# Reading a DUF1259 interface through minibinder mutations

The target was a DUF1259 domain-containing protein from Planococcaceae, or possibly a single domain of it. Its binding site lay mostly on beta strands, where the hydrophobic Ile37, Phe44, Cys46, Ile48, Phe70 and Ile104 were accompanied by the charged Arg39, Asp51 and Glu68. Loops contributed Gln41, Pro102 and His103.

The target sequence was: METLTANAAEKVKSYLDAEVEIAAGQTVVKKSREMKIFREQQCFTCIIEHDISFEKVNADGTALNRAEIFLLPEEYPSFLFAWNDFHISLPTDYRQWQQVNPHIVSVCMESVEAPEDFAARLAAAFNALEA

The 71-residue minibinder started as: SERARRERRTIEIFAELIERFKNGEISEEEVKRLLQENIDLFAEYVGDPNDDFVQFLRFMAKNPRKVRFVQ

Folding the sequences together gives this model.
């Protein structure tokens, strides 16, 4: 059981509004964001891909879930608040850390729980950036 | 100043690479390769480790598969 079931994958796709692929024995979510850089009247637009994956699916439906989410510094407080305020408690083996570069913050999360629960919490966090 | 002039030239070089990509003259992979080969030069010319453009170039050089350019 290296990848999600079709049912779990469909729930993840629905929650995150993003395509789900199988790559290198993992299930990977294709979710990205736009980044605009302004310099000397030049505007460069690129797309940055988040890193979201599920692997080692257990018989009980839990998996090893990992994410690296790329945020602007002003987005980080709202994202993290919604992530932590979600109604499903984080499991005891949950890990979180961040890497702060000027102007790009990456939040890294790792848990063992149902992938659809991880995806639902992540969706709530992304939705907080829409407000 | 000399720093400001070098910074302007670095931005102009990057803008030229992006324009050639948009015109189909070079591939996205070629843009990334040229930027990776020159990242130390760009970083030295700006001299500010917190500069937005330098940080973007460093992020892209470390994460080439995570970044796509918009045509």
């Amino acid at each position: 059981m290296e990848t999600l079931t079709a049912n779990a994958a469909e729930k993840v796709k629905s929650y995150l509004d993003a395509e789900v692929e199988i790559a290198a024995g993992q299930t990977v979510v294709k979710k990205s964001r736009e980044m605009k850089i302004f310099r000397e009247q030049q505007c460069f637009t690129c797309i940055i891909e988040h890193d979201i994956s599920f692997e080692k699916v257990n018989a009980d439906g839990t998996a090893l879930n990992r994410a690296e989410i790329f945020l602007l510094p002003e987005e980080y407080p709202s994202f993290l608040f919604a992530w932590n305020d979600f109604h499903i408690s984080l499991p005891t083996d949950y890990r979180q850390w961040q890497q702060v570069n000027p102007h790009i913050v990456s939040v890294c999360m790792e848990s063992v729980e149902a992938p659809e629960d991880f995806a639902a919490r992540l969706a709530a966090a992304f939705n907080a950036l829409e407000a | 100043s000399e720093r400001a002039r070098r910074e302007r030239r670095t931005i102009e070089i990057f803008a030229e690479l992006i324009e050639r990509f948009k015109n189909g003259e070079i591939s996205e992979e070629e843009v990334k390769r040229l930027l990776q080969e020159n990242i130390d030069l760009f970083a030295e010319y700006v001299g500010d480790p917190n500069d937005d453009f330098v940080q973007f170039l460093r992020f892209m050089a470390k994460n080439p598969r995570k970044v796509r350019f918009v045509q």

In the starting complex, the binder's first helix lay against target Arg39, Gln42 and Phe44. Its third helix reached from target Ile37 across to Phe70, and its terminal strand paired with the target's backbone at Thr45 and Ile47.

All structures and binding outcomes here were computed, and none was measured. Each round mutated the parent sequence, meaning the best design up to that point.

## Along the third helix

The first round tried A61L, and its predicted effect on binding was neutral. Neither alanine nor leucine at this third-helix position kept in contact with the target, so the extra hydrophobic bulk apparently had nothing to engage. The parent sequence stayed as it was.

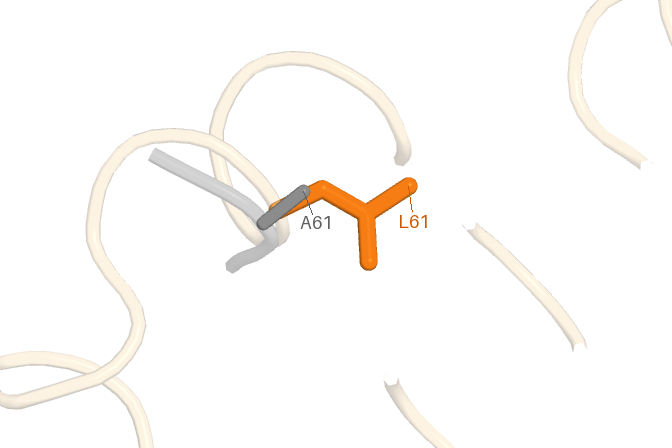
A61L is shown with the old side chain gray and the new one orange; target residues, blue in these close-ups, are too distant to appear here. In every panel, a dashed line is a polar contact in that particular model; only those that persist from model to model count as bonds in the text.

Predicted binding by the K66R variant resembled that of the parent sequence. At the end of the third helix, Lys66 formed salt bridges with target Asp51 and Glu68, leaned on Phe70 and paired its backbone with Glu49. Arginine gave up the Glu68 bridge but added a hydrogen bond to the Glu49 backbone, plausibly an even trade. Lysine was retained.

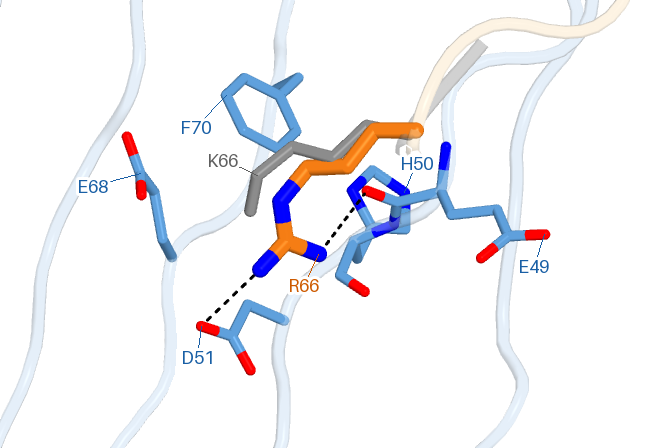
K66R is shown with target Glu49, Asp51, Glu68 and Phe70.

The D52S variant was expected to bind as well as the parent sequence. Asp52, at the start of the third helix, touched target His103 and hydrogen-bonded to it. Serine kept the touch without the bond, suggesting that this bond contributed little. The mutation was set aside.

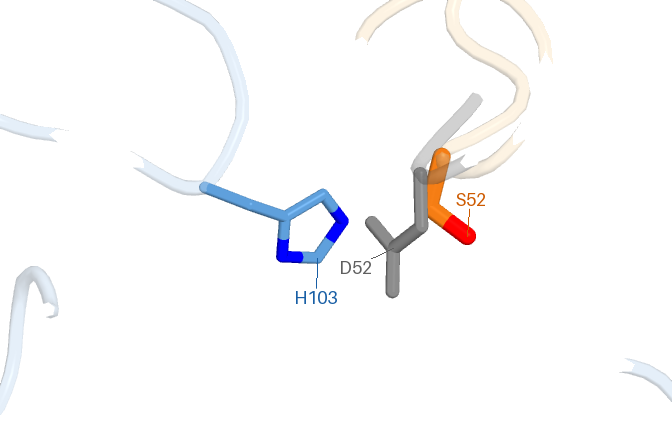
D52S is shown beside target His103.

## The first helix and the approach to the strand

Relative to the parent sequence, I11M+P64V made a far better binder in the predictions. In the first helix, Ile11 had rested against target Arg39, Gln42 and Phe44, whereas Met11 engaged only Phe44. Position 64, in the third helix, had no lasting target contact as proline or valine.

The binder's Ser1 and Ala4 now reached target Gln41, and Ala4 also bonded to Gln42, while contacts such as the salt bridge from binder Arg8 to target Glu40 disappeared. Flexible methionine may have let the first helix resettle, or removing proline may have relaxed the third, but neither mutation was tested alone. Both entered the parent sequence.

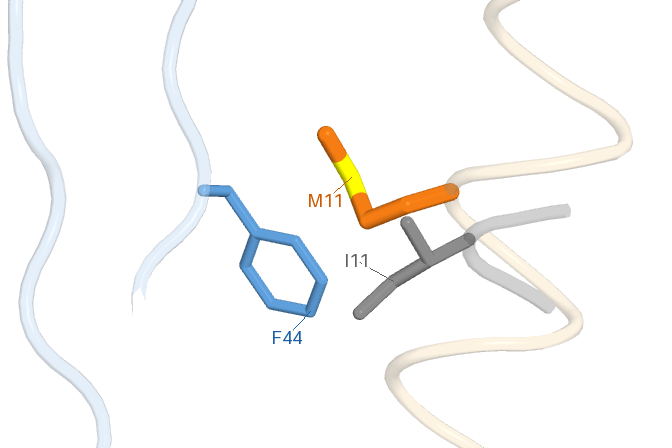
I11M is shown with target Phe44, the old binder overlaid on the new pose.

With N63G+R68K applied, modelled binding was maintained. Asn63 in the third helix had only grazed target Phe70, so glycine gave up little. On the binder's strand, Lys68 lost arginine's packing against target Ile47 but preserved the backbone hydrogen bond, which needs no particular side chain. Neither mutation was kept.

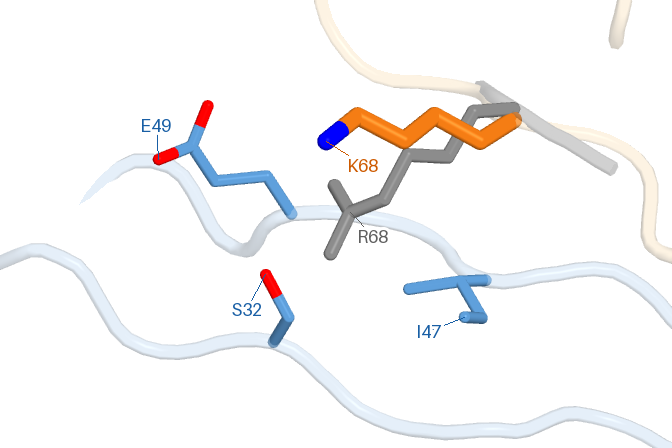
R68K is shown with target Ser32, Ile47 and Glu49.

## Around the target's Arg39 and Phe44

The computed outcome of R8K was no real change in binding. Arg8 in the first helix hydrogen-bonded to target Gln42, while lysine merely brushed Gln42 and Phe44. That bond seemed dispensable, though arginine stayed in the parent sequence.

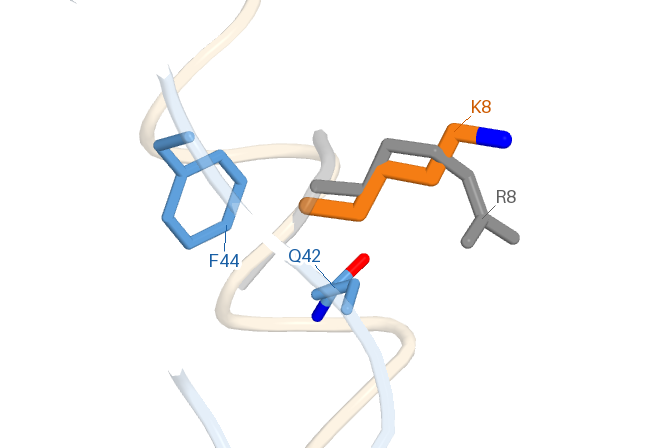
R8K is shown with target Gln42 and Phe44.

The predicted effect of F53Q on binding was severely detrimental. Phe53 in the third helix had lain against target Arg39 and Phe44, both natural partners for an aromatic ring. The variant could not be placed reliably on the target, leaving its contacts unknown. Polar glutamine may have removed an interface anchor or unsettled the binder's own fold, and it was discarded.

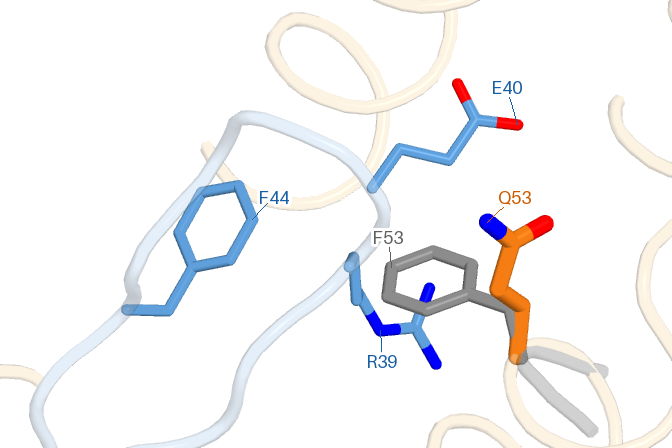
F53Q is shown with target Arg39, Glu40 and Phe44.

In the next round, modelled binding by the D52Q variant resembled that of the parent sequence. By now, binder Asp52 formed a salt bridge with target Arg39 and touched Pro102. Uncharged glutamine kept only the Pro102 contact, implying that the charge was not essential. Aspartate remained.

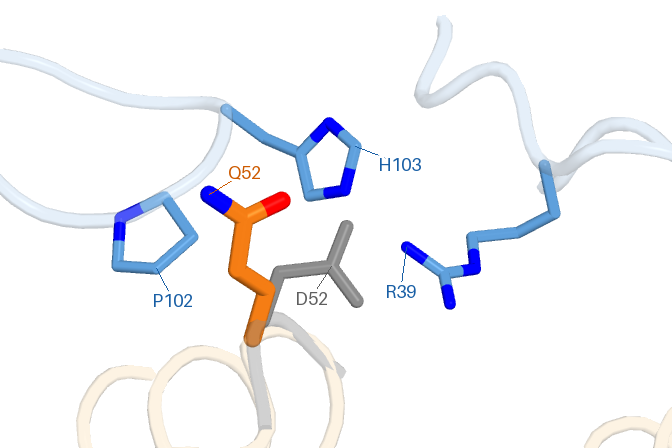
D52Q is shown with target Arg39, Pro102 and His103.

The D52M+R68K variant was expected to bind less tightly than the parent sequence. Binder Met52 lay against target Pro102 and His103 without the Arg39 salt bridge, while Lys68 preserved arginine's contacts with target Ile47. Binder Phe56 also lost touch with target His103.

Glutamine had shed the same bridge harmlessly, and R68K had appeared in a neutral pair. That cast suspicion on a hydrophobic side chain at position 52, without isolating it. The pair was dropped.

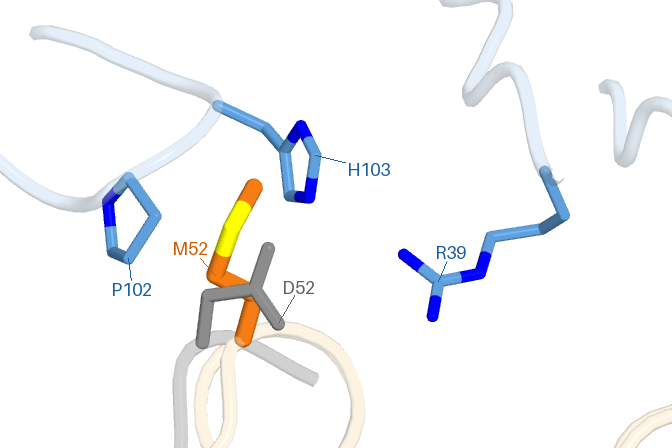
D52M is shown with target Arg39, Pro102 and His103.

Relative to the parent sequence, E7R+K62R gave a poorer predicted binder. Glu7 in the first helix had formed a salt bridge with target Arg39 and touched Phe44. Arginine bridged to target Glu40 instead, but brought positive charge close to Arg39. In the third helix, Lys62's hydrogen bond to target Gln99 gave way to a glancing contact with Asn101. Repulsion, the missing bond or both could have been responsible, and neither mutation was carried forward.

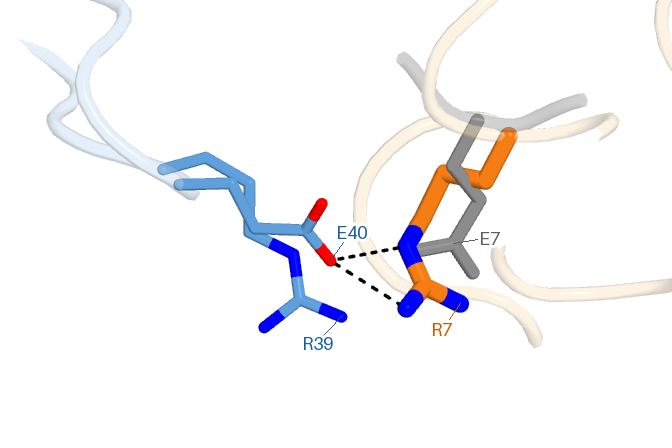
E7R is shown with target Arg39 and Glu40, the old binder overlaid on the new pose.

## The target's Ile37 patch and the paired strands

With E7D+F56R applied, computed binding was sharply reduced. Binder Asp7 kept the salt bridge to target Arg39 but no longer reached Phe44. In the third helix, Phe56 had nestled against target Ile37, His103 and Ile104; arginine lost Ile104 and hydrogen-bonded to the backbone of target Lys36. Placing a charge on this largely hydrophobic patch seemed the likelier cost, although E7D may have contributed. The parent sequence was unchanged.

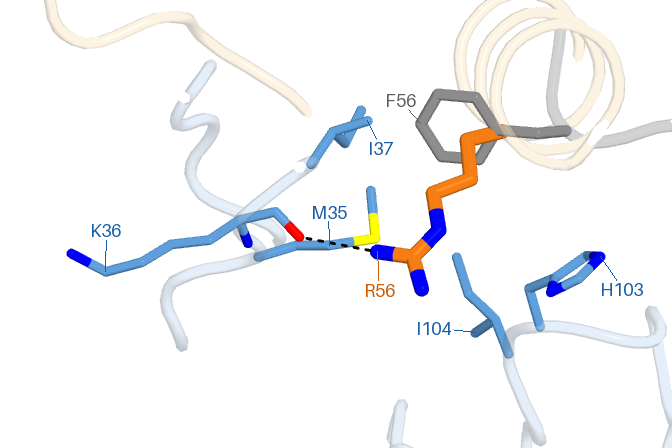
F56R is shown with target Lys36, Ile37, His103 and Ile104.

The predicted outcome of V70L was essentially unchanged binding. On the binder's strand, Val70 touched target Thr45 and Ile47, while leucine touched only Ile47. Either aliphatic side chain appeared adequate, and valine was retained.

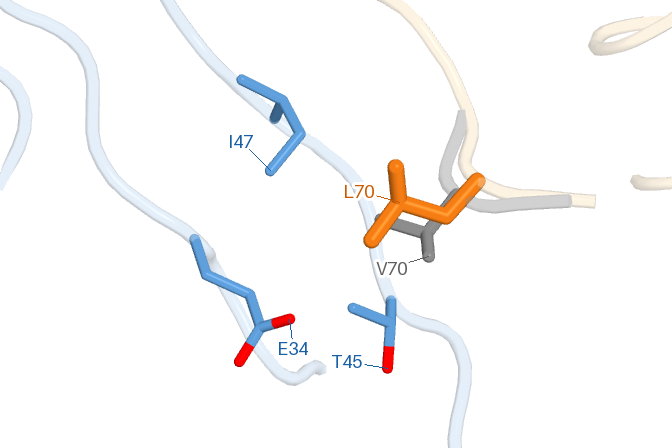
V70L is shown with target Glu34, Thr45 and Ile47.

The modelled effect of F56L on binding was favorable. Binder Leu56 kept phenylalanine's contacts with target Ile37 and His103 but lost Ile104, so the contacts alone did not explain the gain. A smaller side chain that was still hydrophobic may have fitted this patch more comfortably. F56L joined the parent sequence.

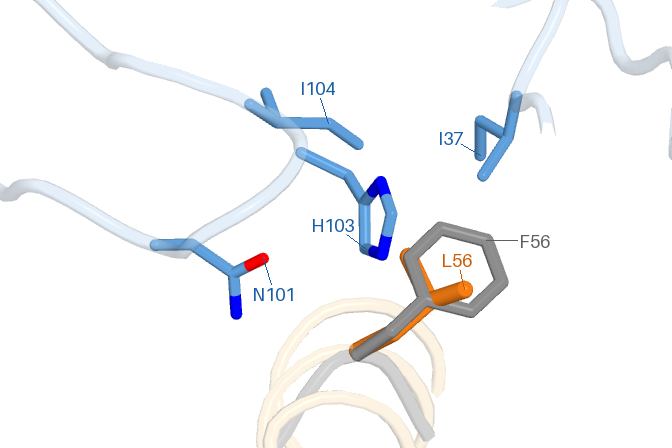
F56L is shown with target Ile37, Asn101, His103 and Ile104.

Predicted binding by the M60F variant surpassed that of the updated parent sequence. One helical turn beyond Leu56, binder Met60 had only skimmed target Ile37 and Cys46. Phenylalanine settled against both and reached Ile104 as well, while binder Val70 gained a backbone hydrogen bond with target Thr45. The broad, rigid ring probably filled hydrophobic space that methionine had left open. M60F was carried forward.

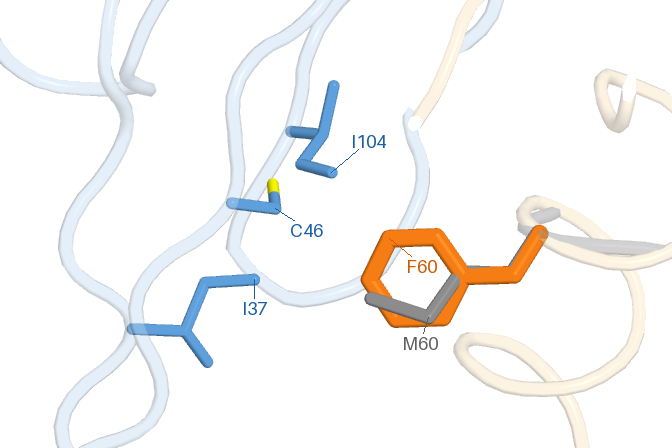
M60F is shown with target Ile37, Cys46 and Ile104.

## Beside the target's Ile48 and Phe70

The V67I variant was expected to bind about as well as the parent sequence. Val67, on the binder's strand, touched target Cys46 and Ile48. Isoleucine kept only Ile48, and binder Phe60 lost contact with target Cys46 and Ile104. The added bulk seemed to rearrange the packing without benefit, so valine stayed.

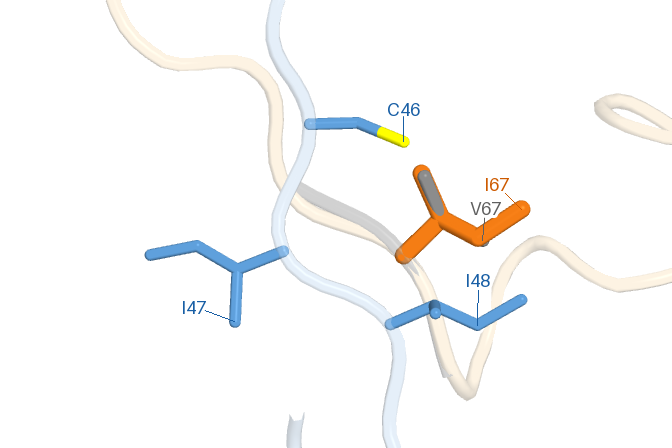
V67I is shown with target Cys46, Ile47 and Ile48.

Relative to the parent sequence, N63R+F69I produced an equivalent binder in the predictions. Where binder Asn63 had scarcely reached target Phe70, arginine lay against it and formed a salt bridge with target Glu68. However, binder Lys66 lost those same contacts, suggesting that one residue had simply taken over from another. On the strand, Ile69 only grazed target Thr45 and Cys46, whereas Phe69 had rested against Cys46. The pair was not adopted.

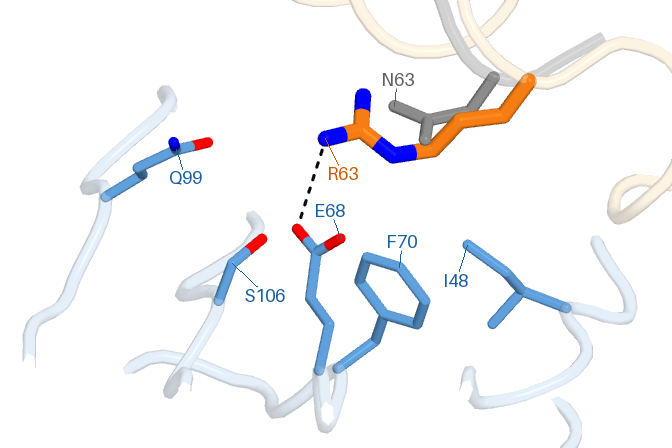
N63R is shown with target Ile48, Glu68, Phe70 and Gln99.

## The whole interface

The best design carried I11M+F56L+M60F+P64V. It was predicted to bind far better than the starting design, and its interface was modelled with confidence.

Its sequence was: SERARRERRTMEIFAELIERFKNGEISEEEVKRLLQENIDLFAEYVGDPNDDFVQLLRFFAKNVRKVRFVQ

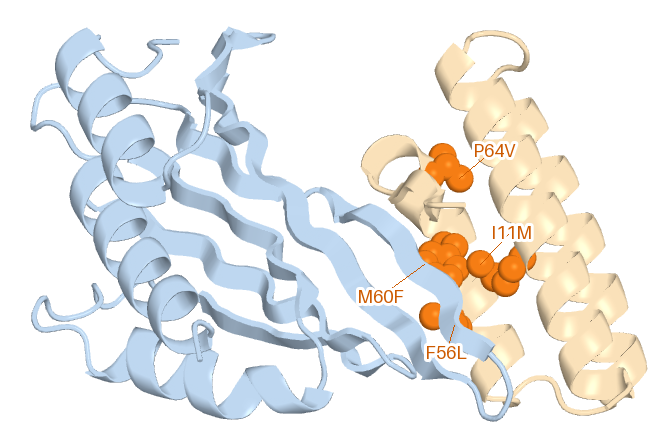
The final complex is shown with the target pale blue, the binder pale orange and the side chains that differ from the start as orange spheres.

For this target, the predictions favored a hydrophobic face on the binder's third helix, with each side chain sized to its place: aromatic Phe53 against target Arg39, the smaller Leu56 on Ile37, and Phe60 spanning Ile37, Cys46 and Ile104. On the first helix, they favored Met11 against target Phe44, though only tested together with Val64. An acidic residue at binder position 7 appeared to suit target Arg39.

At the other end, the favored design paired its backbone with target Thr45, Ile47 and Glu49, and offered a basic side chain at position 66 to target Asp51. Conservative swaps along this stretch were tolerated without predicted gain, as were serine and glutamine at binder position 52.

The predictions argued most directly against replacing the binder's Phe53 with a polar residue such as glutamine. With less certainty, because the evidence came from paired mutations, they also argued against a charge at position 56, a long hydrophobic side chain at position 52, and a positive residue at position 7 facing the target's Arg39.